Shaping a minibinder against a halobacterial acetyltransferase

Our target is a GNAT family N-acetyltransferase from Halobacteria: MTGGAGRRIEVREAAGNDALDVRRVLDGALLEVPEELDERIRAGEVLVSTDDGAVTGALVLDGSRVEAVAVRPRRRGNGIGSELVAAAAERVDGPLAADFRPDVRPFYESLGFEVEEAENDGNGGTEGVDHLRGRLHQGLD

We begin with this 71-residue minibinder: QRIFFDETYDYLKSNKKFQKLLDDGAELLAAKLVPDEENGGAWIFLKYRFDGDEWIVIRFPDGSNRFIPDR

Predicted structure:
Amino acid sequence: MTGGAGRRIEVREAAGNDALDVRRVLDGALLEVPEELDERIRAGEVLVSTDDGAVTGALVLDGSRVEAVAVRPRRRGNGIGSELVAAAAERVDGPLAADFRPDVRPFYESLGFEVEEAENDGNGGTEGVDHLRGRLHQGLD
Amino acid sequence: QRIFFDETYDYLKSNKKFQKLLDDGAELLAAKLVPDEENGGAWIFLKYRFDGDEWIVIRFPDGSNRFIPDR
């Protein structure tokens, strides 16, 4: 089980003792750390990727929407971001959604998200910044 | 490209998230503008050490990112 191959990545819900590592991964990626992170972890809304117990990446859910996802740089190229997103998709009812700036669109499209360009009432706290919305449907064409 | 260097400096000084990251112990290793000849403008390349890793973030001066840390 504990071979040295890159297939040792495990994805699970974060536990309370993961909070510091989750914060560090999000901070390092220059992403916003959710308010009340400990409560989000207890609610099962935070996933982590681990390698031999060490946190390598994190994903935060807000309902069926990916609020944040980040992977430590030394661990990139091993599909960790894809595994985090896949695990999130398994945990939500219906399509998994993400809102993102256009420059990361290729990442989400490579995972199978279908990008929606309609600009309805997607006015979050980032008014005046272009955002796209993508949805990942299980079994998408 | 002196104008692009000034923009990189201004970006770094005005970016509250990055300034907070520096306050939390990050060490800036490199910052530079990379011209985007195809689309015009430039990207801001940031390399920094934080929490035992070397992070790389690329952003356009207009506030968009071309690459994200999670690939």

The site includes a target helix carrying R24, D27 and G28, the exposed L30 just beyond it, an arginine-rich stretch from R72 to R76, and a patch from R101 to F107. At the outset, the binder's second helix rests against target L30, while its second and third strands cover G28 and reach toward R72. Nothing here has been made or tested, so every structure and binding effect is a prediction. We compare each trial with the best design so far, which I call the parent sequence.

The first trial pairs Y48→F with D51→F, and the variant is predicted to bind worse than the parent sequence. On the binder's second strand, Y48 hydrogen-bonds to the backbone of target G28, and in the following loop D51 forms salt bridges with target R24 and R72. Phenylalanine offers neither the hydroxyl nor the charge, but the variant cannot be placed reliably, so we cannot tell which loss matters.

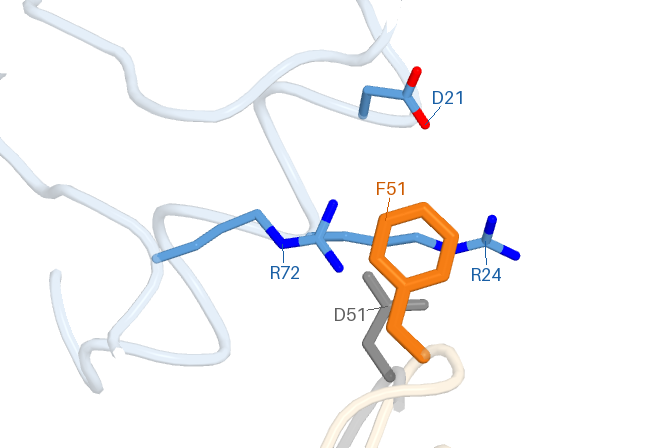
D51→F near target D21, R24 and R72, with the old side chain gray, the new one orange and target residues blue. Only one of the repeated predictions is pictured each time, with dashes for its possible hydrogen bonds; the text follows the consensus of the predictions, so the two can differ.

Next we evaluate N39→R with R66→L, and the prediction is favorable. Loop position 39, previously without a lasting contact, gains a salt bridge to target D103. On the fourth strand, an arginine that only grazed D103 becomes a leucine against target V104, a natural hydrophobic match. Either could be responsible, and both enter the parent sequence.

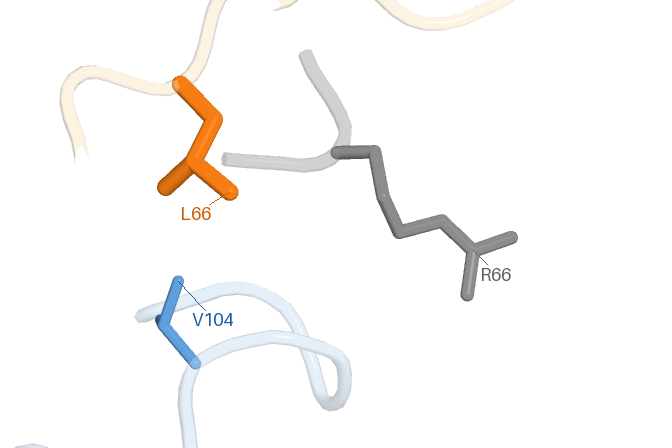
R66→L beside target V104, with the old binder overlaid on the new pose.

We check D53→N, and computationally it looks like a major downgrade. This third-strand aspartate lies against target R72 and P73 and pairs with the arginine. Asparagine has almost the same shape but no charge, and no dependable pose emerges, which suggests that the charge matters.

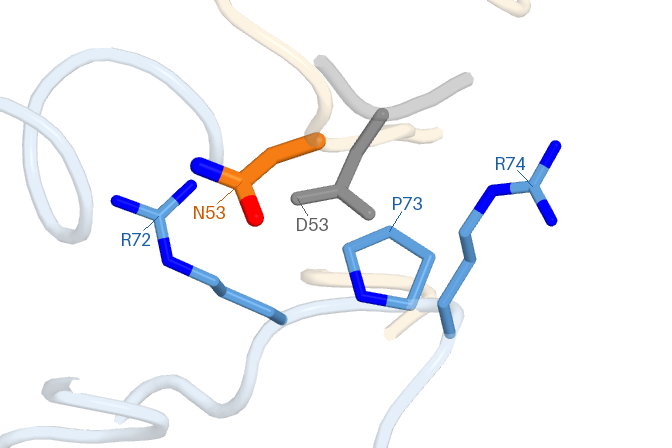
D53→N near target R72, P73 and R74, with the variant overlaid on the earlier pose.

When F4→P and I68→E are introduced, predicted binding is essentially unchanged. Position 4, in the first helix, stays off the target. Loop residue 68 gives up a backbone hydrogen bond to target R76 and merely brushes R76 and V104. We keep the parent sequence.

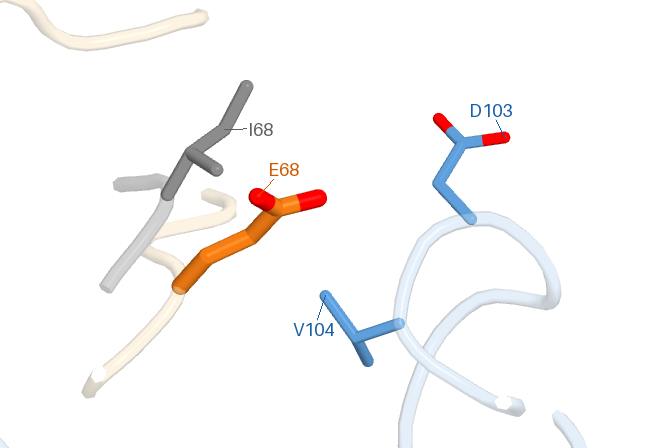
I68→E with target D103 and V104.

Now we combine R59→M with I68→E, and the model suggests higher affinity than before. This time the glutamate forms a salt bridge with target R76. On the third strand, methionine lightly touches target L30, where arginine had no stable contact. Both changes make chemical sense, and we carry them forward together.

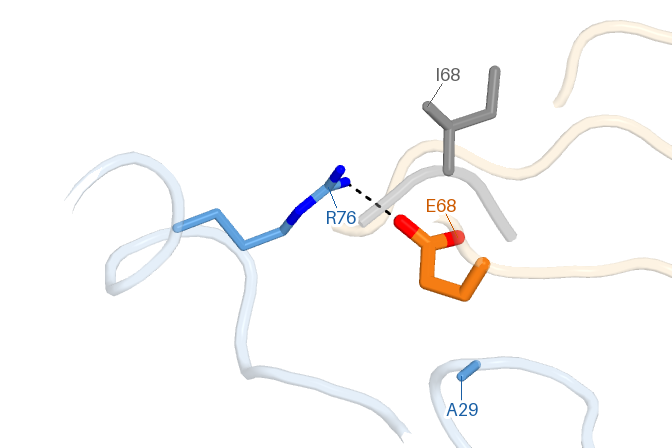
I68→E with target A29 and R76.

Versus the parent sequence, F50→W with R71→N is expected to bind equally well. On the second strand, F50 covers target R24, D27 and G28; tryptophan keeps G28 and hydrogen-bonds to the R24 backbone. The binder's last residue still meets target F107 but loses its backbone bonds to G77 and G79. Neither mutation is adopted.

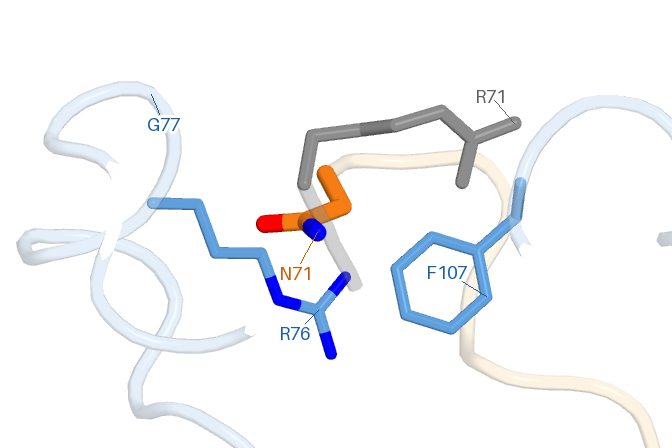
R71→N with target R76, G77 and F107.

For L21→F with S64→A, the computed verdict is unfavorable. The larger ring on the second helix adds target G28 to its contacts with D27 and L30, but nearby binder K17 loses hold of target L30 and L31, perhaps through crowding. Position 64, on the fourth strand, moves from target V129 to R101. We cannot separate the effects.

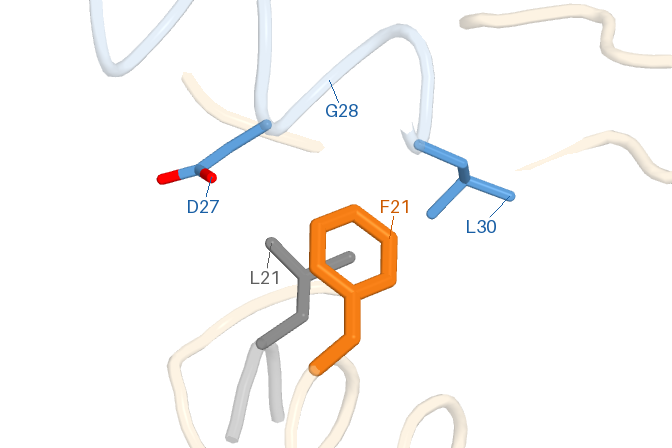
L21→F with target D27, G28 and L30.

We try D51→A with R71→Q, and in the model it looks like a step down. Alanine scarcely reaches target R72, giving up the aspartate's salt bridge and backbone hydrogen bond. Glutamine leaves target G77, G79 and F107 and just skims R76. Either loss could explain the result.

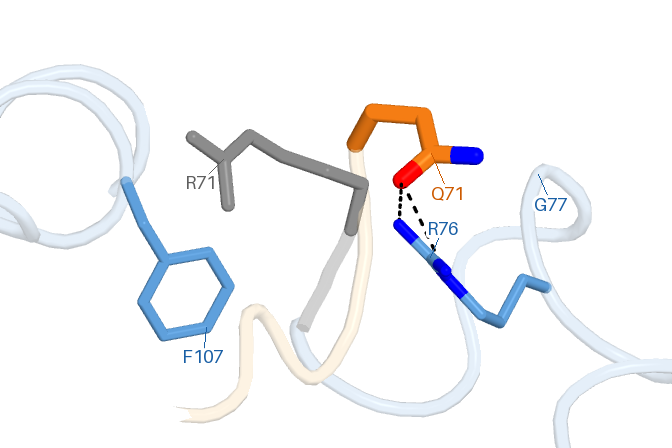
R71→Q with target R76, G77 and F107.

With W43→K and R71→N introduced, predicted binding improves. On the second strand, a tryptophan with no persistent contact becomes a lysine paired with target D103. Here N71 keeps the backbone bonds to target G77 and G79 and hydrogen-bonds to S82. The new charge pair is an appealing explanation, but the asparagine also sits differently than before. Both join the parent sequence.

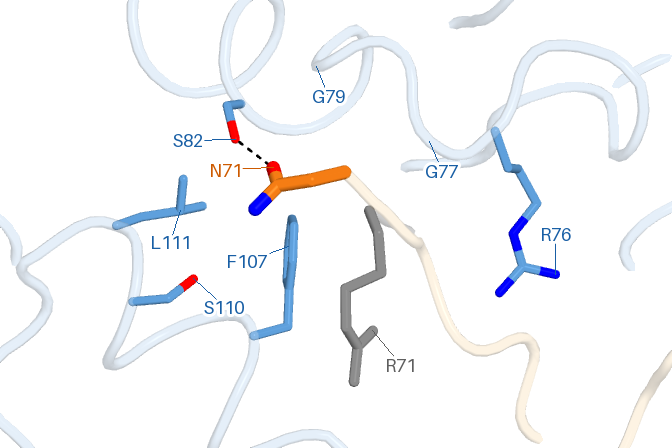
R71→N with target R76, G77, G79, S82, F107, S110 and L111.

The model suggests that reverting M59→R leaves affinity far lower. Methionine has no steady target contact in the parent sequence, while arginine rests on target L30, so direct contact does not explain this. However, binder N65 loses L30, and binder D53 loses its bond to the target R74 backbone. I infer that arginine disturbs how the sheet sits, and we keep methionine.

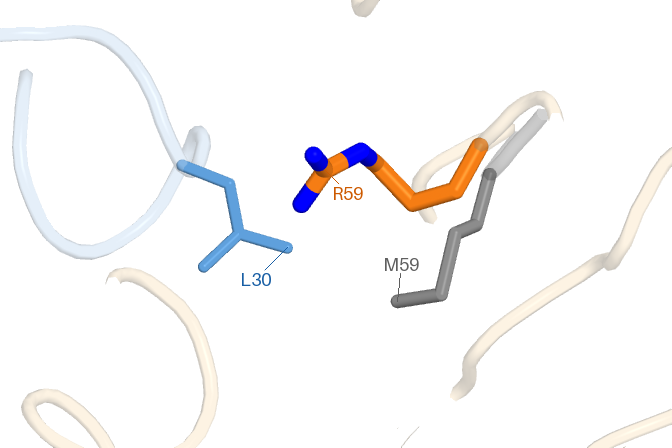
M59→R beside target L30.

Against the parent sequence, D53→L with P69→D is predicted to bind much worse. Leucine still touches target R72 and P73 but cannot form the salt bridges to R72 and R74, and the adjacent binder loop loses its backbone bonds to them. In the tail, aspartate abandons the proline's contact with target F107. The result fits a need for charge at 53, although both mutations may contribute.

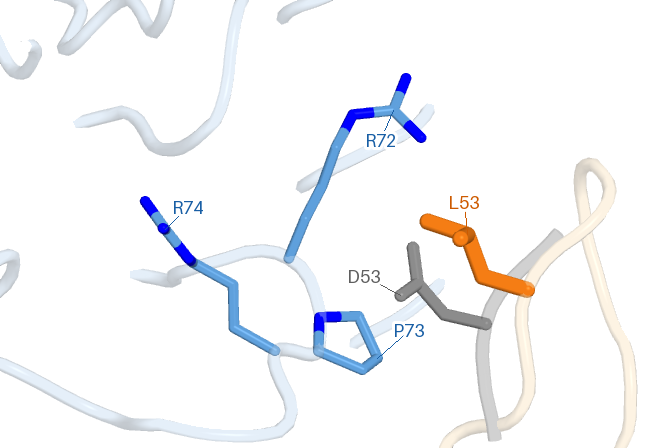
D53→L with target R72, P73 and R74.

We evaluate D53→E alone, and the computed effect is neutral. Glutamate keeps the salt bridge to target R72 and the bond to the R74 backbone, though not the salt bridge to R74. Charge apparently matters more here than exact length. The aspartate stays.

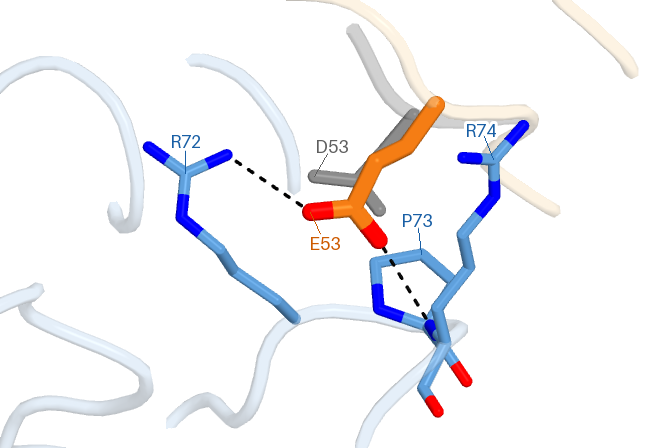
D53→E with target R72, P73 and R74.

Checking S64→D, we get what looks like a wash in the model. Serine hardly contacts target R101, whereas aspartate forms a salt bridge with it. Exposed charge pairs can gain little over their interactions with water, which may be the case here, and we retain serine.

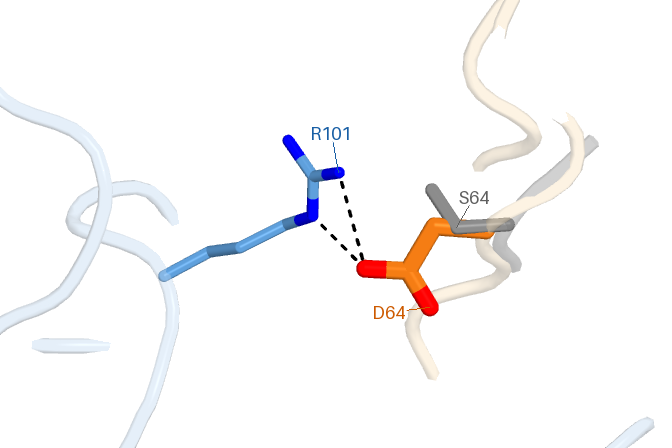
S64→D beside target R101.

When D70→Y goes in, predicted binding hardly moves. The tail aspartate lies against target R76, while tyrosine only glances off V71, R76, G81 and F107. The ring seems to find no snug home, and we leave it out.

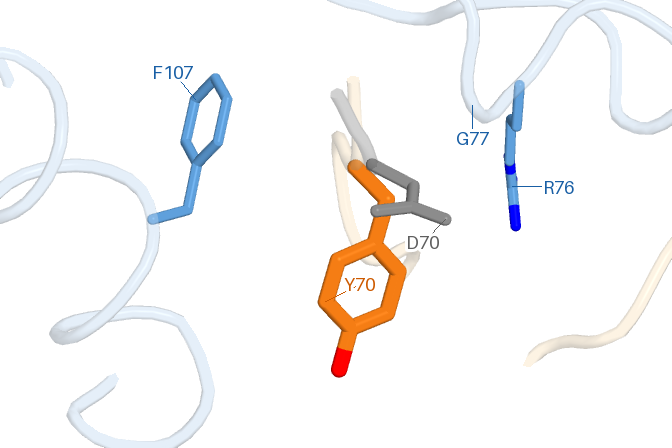
D70→Y with target R76, G77 and F107.

For D36→A with D70→E, the model leaves affinity where it was. Position 36, on the first strand, makes no lasting contact either way. Glutamate adds a salt bridge to target R76 without evident benefit, so the parent sequence stands.

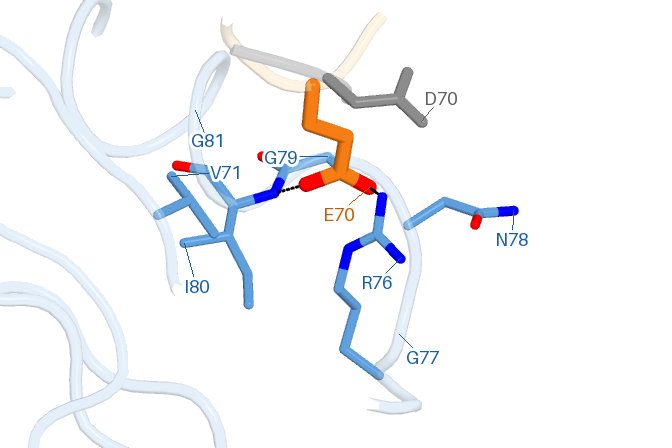
D70→E with target V71, R76 and G77 through G81.

Versus the parent sequence, Y48→H is predicted to bind better. Histidine preserves the hydrogen bond and packing at target G28 but lets go of L30, while binder P69 gains contact with target V69. Perhaps the smaller ring lets the binder settle more comfortably, though the contacts do not establish this. We carry it forward.

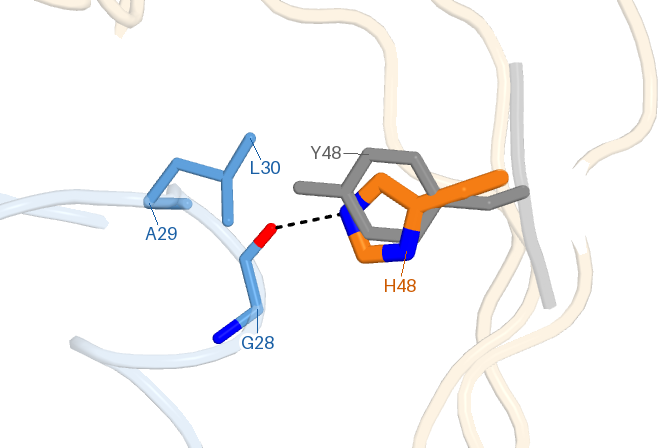
Y48→H with target G28, A29 and L30.

We assess D70→P, and the prediction is unfavorable. Proline packs against target V71 and F107, but the hydrogen bond to the G77 backbone disappears, as does binder P69's contact with target V69. Since tyrosine and glutamate were tolerated, I suspect proline's constrained backbone. The aspartate remains.

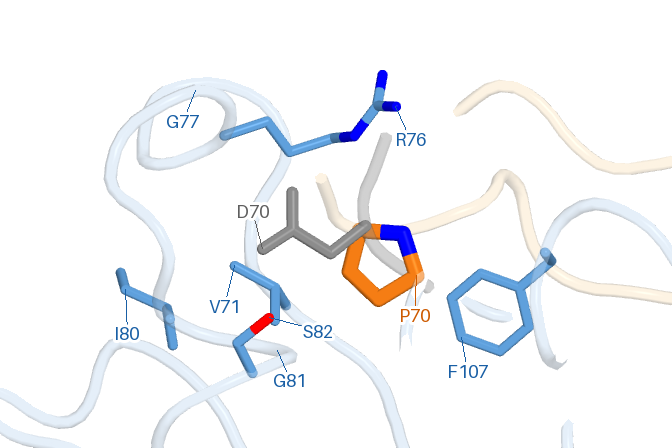
D70→P with target V71, R76, G77, I80, G81, S82 and F107.

We check K17→Q with D51→L, and it looks like a steep drop in predicted binding. K17, on the second helix, pairs with target D27, and D51 pairs with target R24 and R72. Both charges are removed, and the model finds no trustworthy pose, so we cannot apportion the loss.

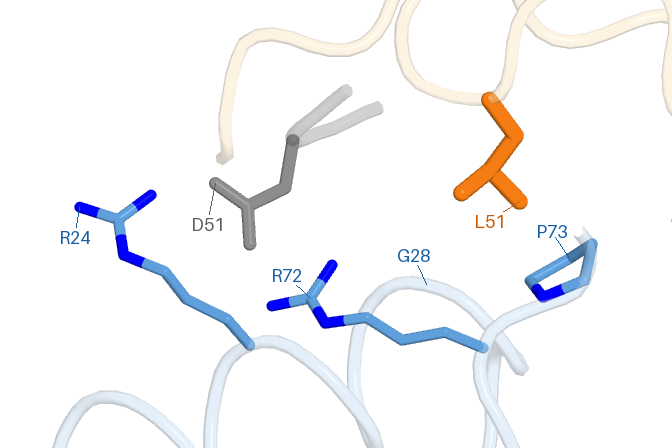
D51→L near target R24, G28, R72 and P73, with the variant overlaid on the earlier pose.

When K43→R and F50→Q are introduced, predicted binding is greatly weakened. Arginine preserves the salt bridge to target D103. Glutamine trades the ring's packing for hydrogen bonds to the backbone of target R24 and G28, and binder F18 loses target L30. The missing ring is the likelier cause, although this trial does not isolate it.

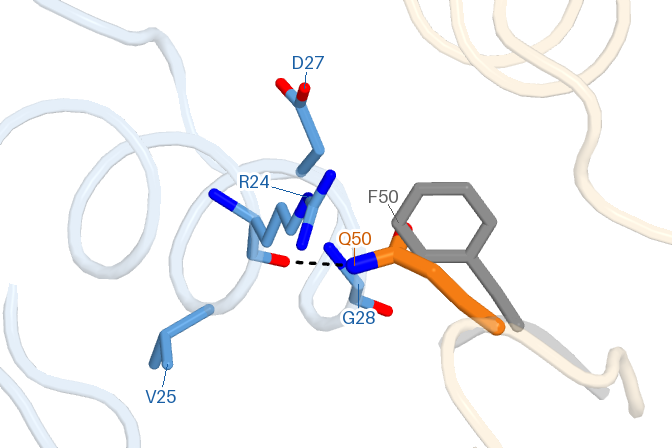
F50→Q with target R24, V25, D27 and G28.

The best design overall is the one reached with Y48→H, which also carries N39→R, W43→K, R59→M, R66→L, I68→E and R71→N. It has a confidently modelled interface and is predicted to bind far better than our starting point.

Here is its sequence: QRIFFDETYDYLKSNKKFQKLLDDGAELLAAKLVPDEERGGAKIFLKHRFDGDEWIVIMFPDGSNLFEPDN

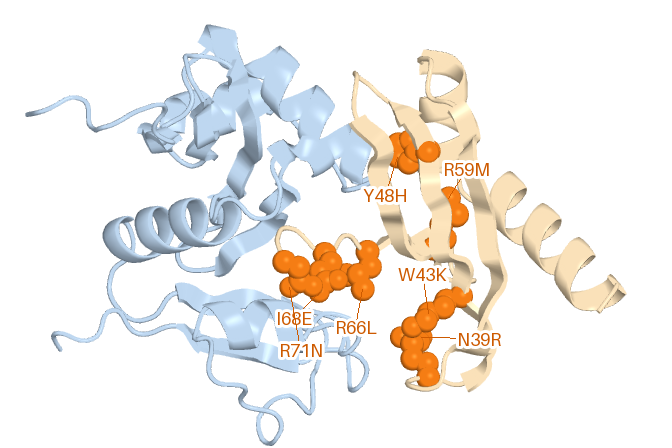
The final complex, with the target pale blue, the binder pale orange and side chains that differ from the start as orange spheres.

So what does this target want? The predictions favor acidic binder residues facing target R24, R72 and R74: aspartate or glutamate at 53 and, on less direct evidence, aspartate at 51. Over target G28, they favor an aromatic ring at 50 and a compact hydrogen-bonding histidine at 48. Binder W55, never varied, lies alongside, while K17, F18, L21 and V57 surround target L30.

Across the site, the favored design puts a lysine at 43 against target D103, a leucine at 66 against V104 and a proline at 69 against F107, though none was tested alone. The predictions argue against uncharged residues at 53, arginine in place of methionine at 59, and proline at 70. Extra salt bridges from 64 or 70 bring no predicted gain, so a new contact is not enough to make a better design.